User: The target is UPF0235 protein HOV80_27525, from Myxococcota.

Target sequence: MTPAAELRVSPHGGGARFEVFAKPRASKSAIGGVREGALVVSLAAPPVDGAANEELVRLLSARLGVKRSAISIASGAHGRTKIVDVADLSPDVVLERLTASA

Starting nanobody, numbered sequentially along the chain: EVQLVESGGGLVQPGGSLRLSCAASDYTFSFYTMGWYRQAPGKGREFVAAISSGGSTNYADSVKGRFTISRDNSKNTVYLQMNSLRAEDTAVYYCAAKFGSAGSFDYWGQGTQVTVSS

Predicted starting complex, target first:
């Protein structure tokens, strides 16, 4: 079996850090797989940074089973490529939860 | 939490060579873009070179053709080969790391002194 590119997740601050490539203006918010080590995410949000970021945090909070406050956008808040930190969840658990349904 | 430790600095004559090493403590080292910055007395920190996780390199104009950045992911180490050294290259050299393609370098080593003097 030829697996898709693996999501890169690193330890950070007692939790985990990964990269997101965001696609705003989607009809549905969904995790769309992995590209070049980054999580591809479609967002049903207008193409303004605040709305897209709020929708991203909502989607990840639901998928990871954590409070929204445990998720922060450490870098790239104004761009489509974002670095996301998740508090108090190990890299292995984050990887499993973000890729298990793919 | 990547931790970075530089080594290989020292005193060298103009025209000489040094090789700097930076050992990283994080098993996910291969996911990081690695870089070298330097700071001379009384000046700000200046970009020297970077190497992406995929191996693509970028250099400051002042060092192109003289310095080579490389990485060995099996040893969690990045290198800076410095040839044709000049007095202007005298500085504390810092290893730096950033995760992924977004943002700025946010992990830094303690630095290693390079002095180029007759």
């Amino acid at each position: 079996m030829t697996p898709a590119a693996e999501l890169r997740v690193s330890p950070h601050g007692g939790g985990a850090r990964f990269e997101v490539f965001a696609k705003p203006r989607a009809s549905k918010s969904a995790i769309g797989g992995v590209r070049e080590g980054a999580l591809v995410v479609s967002l049903a949000a207008p193409p303004v940074d605040g709305a897209a970021n709020e929708e991203l945090v909502r989607l990840l909070s639901a998928r990871l089973g954590v409070k929204r406050s445990a998720i922060s956008i450490a870098s790239g808040a104004h761009g489509r490529t974002k670095i996301v930190d998740v508090a108090d969840l190990s890299p292995d658990v984050v990887l499993e939860r973000l890729t298990a349904s793919a | 939490e990547v931790q970075l430790v530089e080594s290989g600095g020292g005193l060298v004559q103009p025209g000489g060579s040094l090789r700097l090493s930076c050992a990283a403590s994080d098993y996910t080292f291969s996911f990081y873009t690695m870089g070298w910055y330097r700071q001379a007395p009384g000046k700000g920190r200046e970009f020297v070179a970077a190497i992406s996780s995929g191996g693509s390199t970028n250099y400051a104009d002042s060092v192109k053709g003289r310095f080579t950045i490389s990485r060995d992911n099996s040893k969690n180490t990045v290198y800076l080969q410095m040839n044709s050294l000049r007095a202007e290259d005298t500085a504390v050299y810092y290893c730096a790391a950033k995760f992924g393609s977004a943002g700025s370098f946010d992990y830094w080593g303690q630095g290693t002194q390079v002095t180029v003097s007759s």

Reply: All the structures and binding effects here are computed, not measured.

User: In the first trial, does Phe99His in the nanobody's CDR3 make association with the target less stable?

Reply: Yes, association is predicted to become much less stable. Phe99 packs against target Arg8, Ser10, Arg17, Phe18 and Ile83, whereas the histidine variant cannot be placed reliably. A smaller, more polar ring probably fits this patch poorly. The starting design remains the template, the best so far, on which each replacement is made.

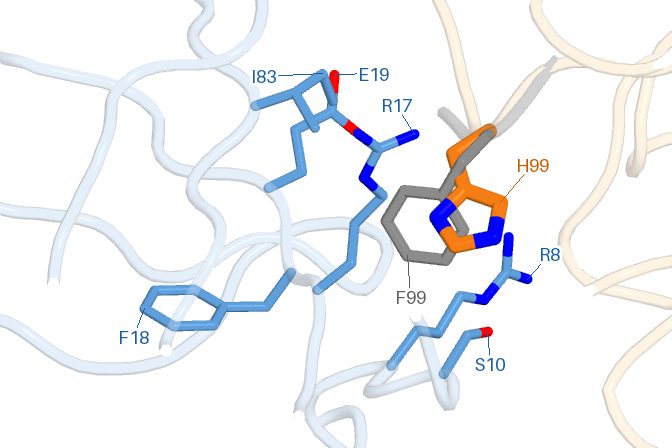
Phe99His overlaid on the earlier pose near target Arg8, Ser10, Arg17, Phe18 and Ile83, with the old side chain gray, the new one orange and target residues blue. Dashes in these pictures mark polar contacts in a single prediction; some don't hold up in repeat predictions, and the text doesn't count them.

User: Does Gly100Met, next along CDR3, bring about stronger binding than the template's?

Reply: Yes, stronger binding is predicted. Glycine only grazes target Glu19 and Ile83, while methionine lies against Arg8, Glu19 and Gly37. Its flexible, nonpolar chain plausibly covers the hydrocarbon parts of those charged side chains. Elsewhere, binder Ser30 gains a backbone hydrogen bond to target Arg8, while binder Glu1 and Thr28 lose hydrogen bonds. Met100 joins the template.

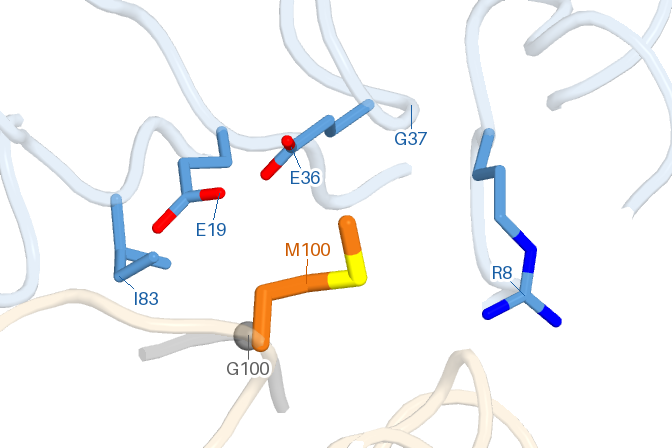
Gly100Met with target Arg8, Glu19, Glu36, Gly37 and Ile83.

User: Consider Phe99Tyr. Does it raise, lower or preserve binding?

Reply: It lowers predicted binding sharply, leaving no dependable model of the complex. Tyrosine adds only a hydroxyl to the ring that sits against target Ser10, Arg17, Phe18 and Ile83. That group may lack room or a hydrogen-bonding partner. Phe99 stays.

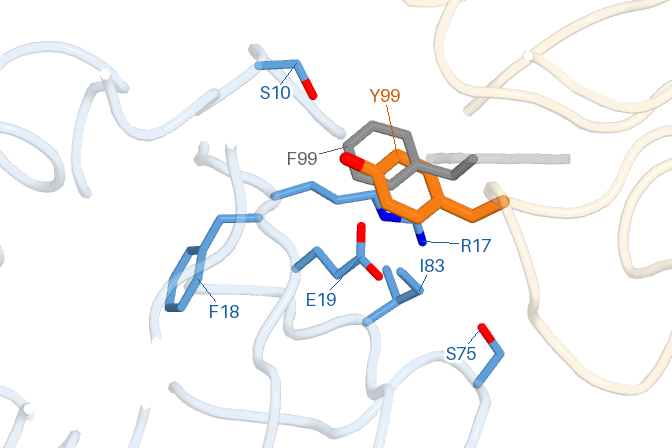
Phe99Tyr with target Ser10, Arg17, Phe18, Glu19, Ser75 and Ile83.

User: Predict the outcome of Ser101Tyr, in CDR3, on complex formation.

Reply: Complex formation is predicted to be strongly disfavoured. Ser101 hydrogen-bonds to target Glu19 through both backbone and side chain, and with tyrosine the nanobody's position becomes uncertain. The large ring would hold its hydroxyl much farther out and may crowd the loop. Serine is kept.

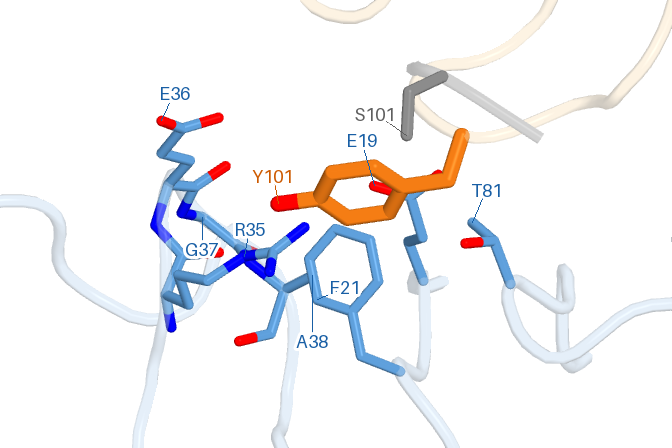
Ser101Tyr superimposed on the earlier pose near target Glu19, Phe21, Glu36, Gly37 and Thr81.

User: Does Ser30Asp, in CDR1, make the association less stable?

Reply: Yes, modelled stability falls. Aspartate keeps the backbone hydrogen bond to target Arg8 and trades serine's side-chain hydrogen bond for a salt bridge to the same residue. Meanwhile, binder Ala102 loses contact with target Thr81 and Lys82. An exposed salt bridge often gains little over solvation by water, so it may not repay that loss. The template is unchanged.

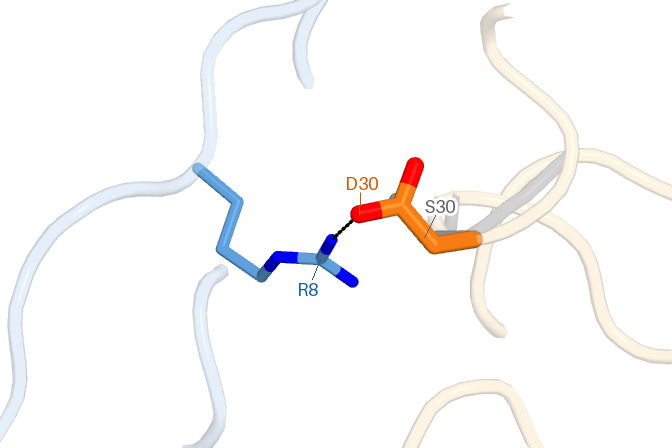
Ser30Asp beside target Arg8.

User: Does Ser30Thr give stronger binding than the template?

Reply: No, predicted binding weakens greatly, and no trustworthy arrangement emerges. Threonine retains a hydroxyl that could reach target Arg8, so the old contacts do not explain so large a drop. Its branched side chain might disturb the local loop shape. Ser30 stays.

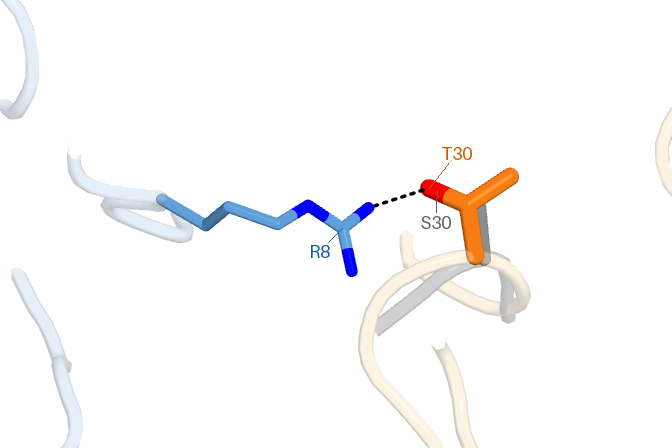
Ser30Thr beside target Arg8.

User: Consider Phe99Val. Does binding rise, fall or hold?

Reply: It is predicted to fall steeply, with no reliable placement on the target. Valine is nonpolar but probably too short to span target Ser10, Arg17, Phe18 and Ile83 as the phenyl ring does. The template keeps phenylalanine.

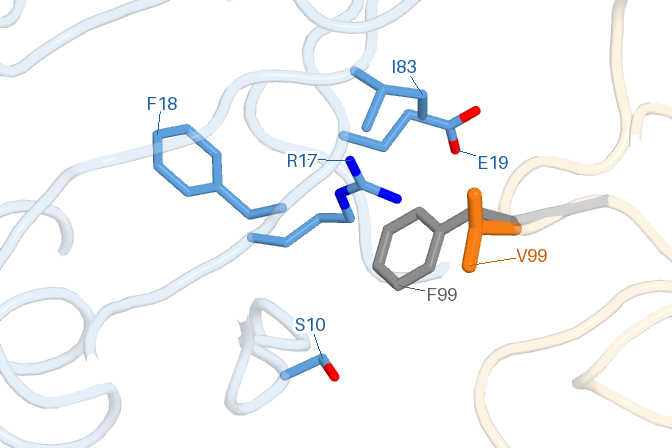
Phe99Val laid over the earlier pose with target Ser10, Arg17, Phe18, Glu19 and Ile83.

User: Predict how Phe99Trp affects complex formation.

Reply: It is expected to be strongly disfavoured, and the bound arrangement is again uncertain. Tryptophan may be too bulky for the space between target Ser10, Arg17, Phe18 and Ile83. Together with histidine, tyrosine and valine, this suggests that the site needs phenylalanine's particular size and nonpolar shape. Phe99 remains.

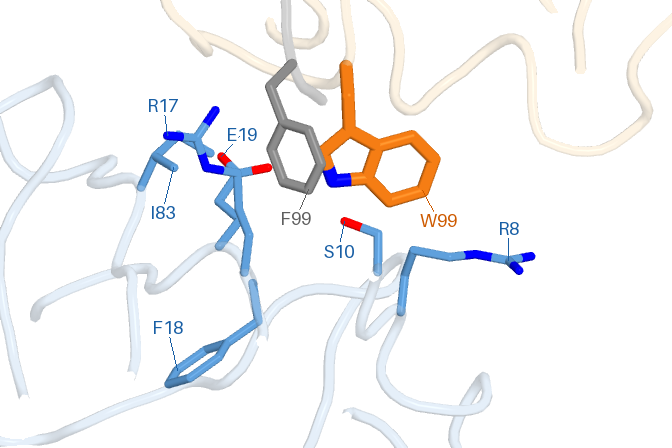
Phe99Trp with target Arg8, Ser10, Arg17, Phe18, Glu19 and Ile83.

User: Does Ala102Arg, in CDR3, destabilize the association?

Reply: Yes, it is predicted to become far less stable. Ala102 makes a backbone hydrogen bond to target Glu19 and rests against Thr81, Lys82 and Ile83. The arginine variant has no credible bound model, perhaps because a long, positive side chain suits neither nonpolar Ile83 nor positive Lys82. The replacement is dropped.

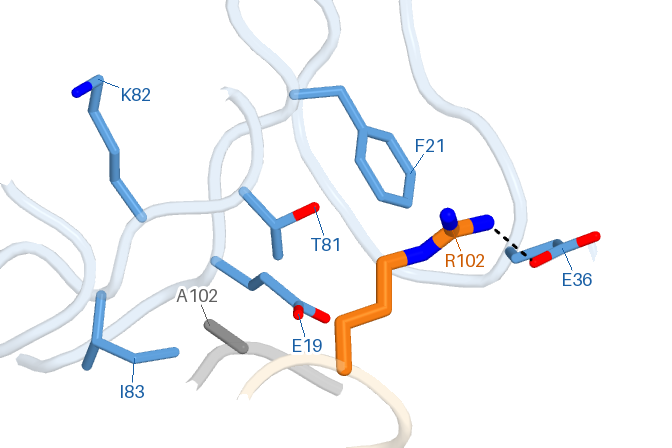
Ala102Arg with target Glu19, Phe21, Glu36, Thr81, Lys82 and Ile83.

User: Does Phe31Trp, in CDR1, bring about stronger binding?

Reply: Yes, the computed binding is stronger. Both rings lie against target Arg8, Val9 and Ser10, and the broader indole probably covers that stretch more fully. Binder Tyr32 gains a hydrogen bond to target Ser10, and binder Glu1 touches target His12 and hydrogen-bonds to the Gly13 backbone. Binder Ser30 and Ser101 lose backbone hydrogen bonds, and Thr28 leaves target Pro11. Trp31 enters the template.

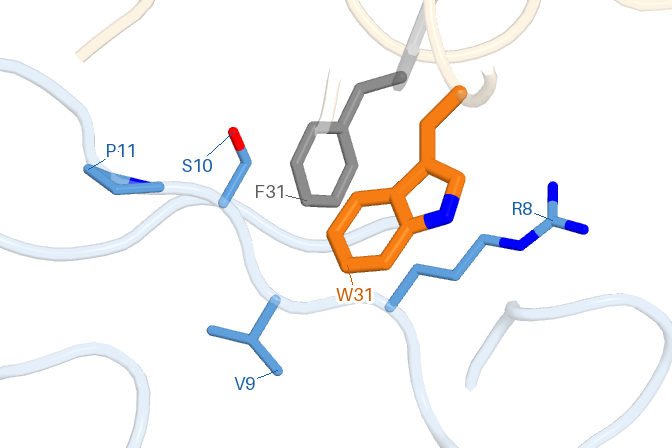
Phe31Trp with target Arg8, Val9, Ser10 and Pro11.

User: Consider Asp106Leu, in CDR3. Does it raise, lower or preserve binding?

Reply: It lowers predicted binding greatly. Asp106 forms a salt bridge with target Arg17, and the leucine variant cannot be positioned with any certainty. Leucine is similar in size but uncharged, so it likely leaves the arginine without a partner. Aspartate is retained.

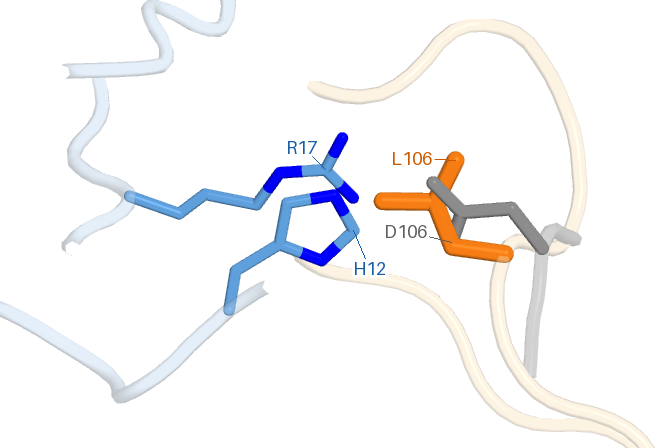
Asp106Leu overlaid on the earlier pose with target His12 and Arg17.

User: Predict the outcome of Ala102Ile on complex formation.

Reply: Complex formation is predicted to be favoured. In the current template, alanine packs only against target Ile83, while isoleucine reaches Ser75, Thr81, Lys82 and Ile83. Binder Tyr32 also settles against target Ser10. Given the arginine result, this strand surface seems to welcome extra bulk when it is compact and nonpolar. Ile102 is carried forward.

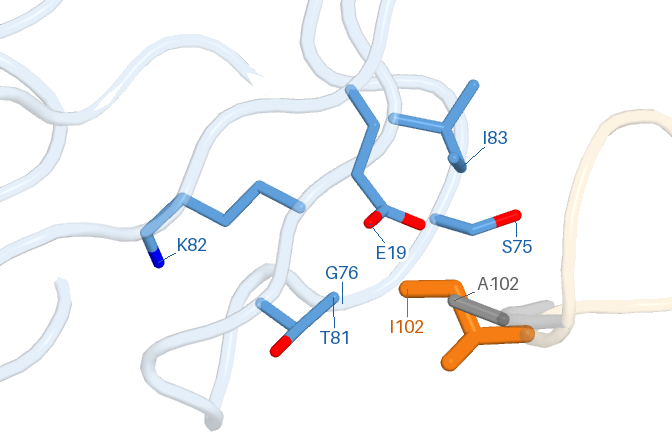
Ala102Ile with target Glu19, Ser75, Gly76, Thr81, Lys82 and Ile83.

User: Does Asp106Phe make the association less stable?

Reply: Yes, much less stable in the prediction, with no dependable binding geometry. An aromatic ring can stack on arginine, but here it apparently cannot substitute for the salt bridge to target Arg17. Both phenylalanine and leucine remove the negative charge, which suggests that the charge matters. Asp106 stays.

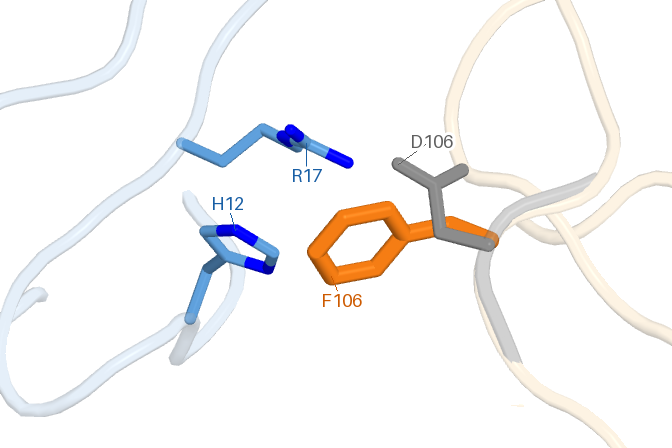
Asp106Phe superimposed on the earlier pose with target His12 and Arg17.

User: Does Gly103Arg, in CDR3, strengthen binding relative to the template?

Reply: No, modelled binding weakens greatly. Like glycine, arginine only brushes target Ser75, but the nanobody shifts. Binder Glu1, Thr28 and Trp31 lose their packing against target His12, Ser10 and Val9, respectively. The loop may need glycine's small size or backbone freedom. Gly103 is kept.

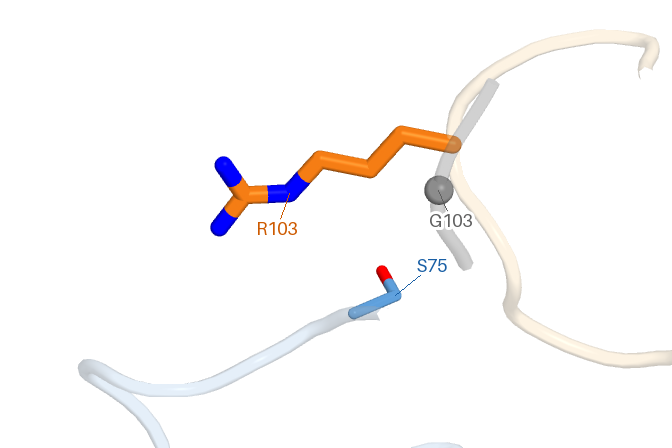
Gly103Arg beside target Ser75.

User: Consider Phe99Val again, now with Trp31 and Ile102 present. Does it raise, lower or preserve binding?

Reply: It again lowers predicted binding sharply, and the complex cannot be modelled reliably. The improvements elsewhere apparently do not make up for removing the ring from target Arg8, Ser10, Arg17, Phe18 and Ile83. Phe99 stays.

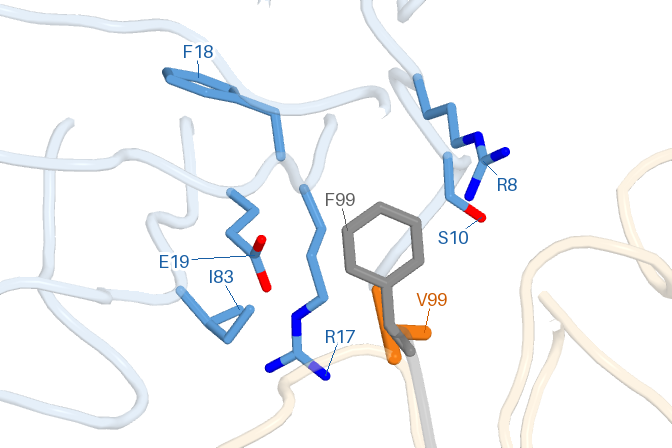
Phe99Val laid over the earlier pose with target Arg8, Ser10, Arg17, Phe18, Glu19 and Ile83.

User: Predict the effect of the reversion Met100Gly on complex formation.

Reply: It is predicted to be disfavoured. Methionine's packing against target Arg8 and Glu19 gives way to glancing contact with Glu19 and Ile83. Binder Ser101 gains a hydrogen bond to target Glu19, but binder Thr28 and Tyr32 no longer pack against target Ser10. Methionine thus seems to contribute in this template too, and it remains.

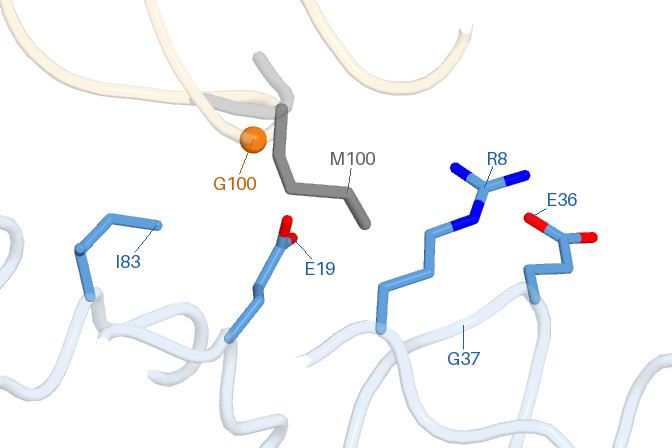
Met100Gly with target Arg8, Glu19, Glu36, Gly37 and Ile83.

User: Does Tyr107His, in CDR3, make the association less stable?

Reply: Yes, predicted stability drops. Tyr107 both lies against target His12 and hydrogen-bonds to it, while histidine makes only faint contact, probably because it is too short. Tyrosine is retained.

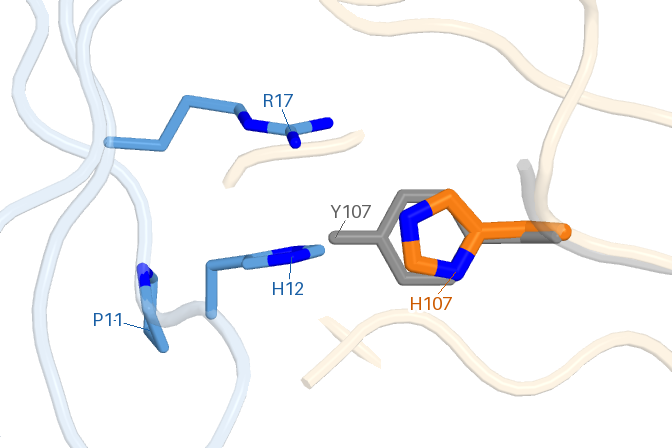
Tyr107His with target Pro11, His12 and Arg17.

User: Which design is best overall?

Reply: The one carrying Gly100Met, Phe31Trp and Ala102Ile. It is predicted to bind far better than the starting nanobody, and its interface is modelled with confidence.

Final sequence: EVQLVESGGGLVQPGGSLRLSCAASDYTFSWYTMGWYRQAPGKGREFVAAISSGGSTNYADSVKGRFTISRDNSKNTVYLQMNSLRAEDTAVYYCAAKFMSIGSFDYWGQGTQVTVSS

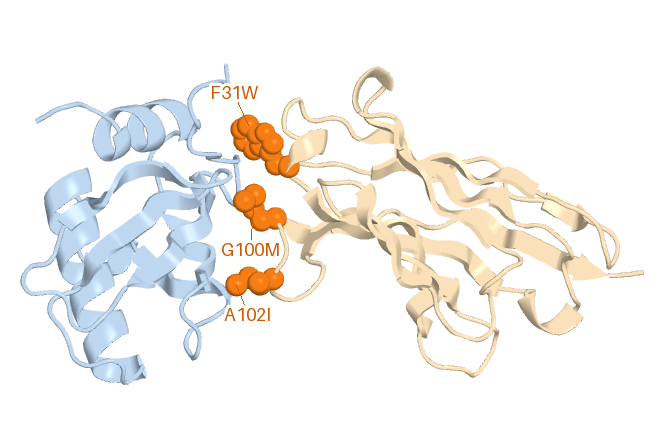
The final complex, with the target pale blue, the binder pale orange and the side chains that differ from the start as orange spheres.

User: What does this target want from a binder?

Reply: The predictions favour phenylalanine at binder position 99, against target Arg8, Ser10, Arg17, Phe18 and Ile83, along with aspartate at 106 to pair with target Arg17 and tyrosine at 107 to reach target His12. Around these, they favour fuller, largely nonpolar coverage: tryptophan at 31 along target Arg8 to Ser10, methionine at 100 over target Arg8 and Glu19, and isoleucine at 102 against target Ser75 and Thr81 to Ile83. Binder Thr28 and Tyr32 add hydrogen bonds to target Ser10, and binder Glu1 adds one to the target's Gly13 backbone.

They favour keeping the binder's small Ser30, Ser101 and Gly103. They argue against changing the size or polarity of the ring at 99, putting nonpolar residues at 106, shortening 107, or placing arginine at 102 or 103. A new salt bridge is not automatically a predicted gain, as Ser30Asp shows.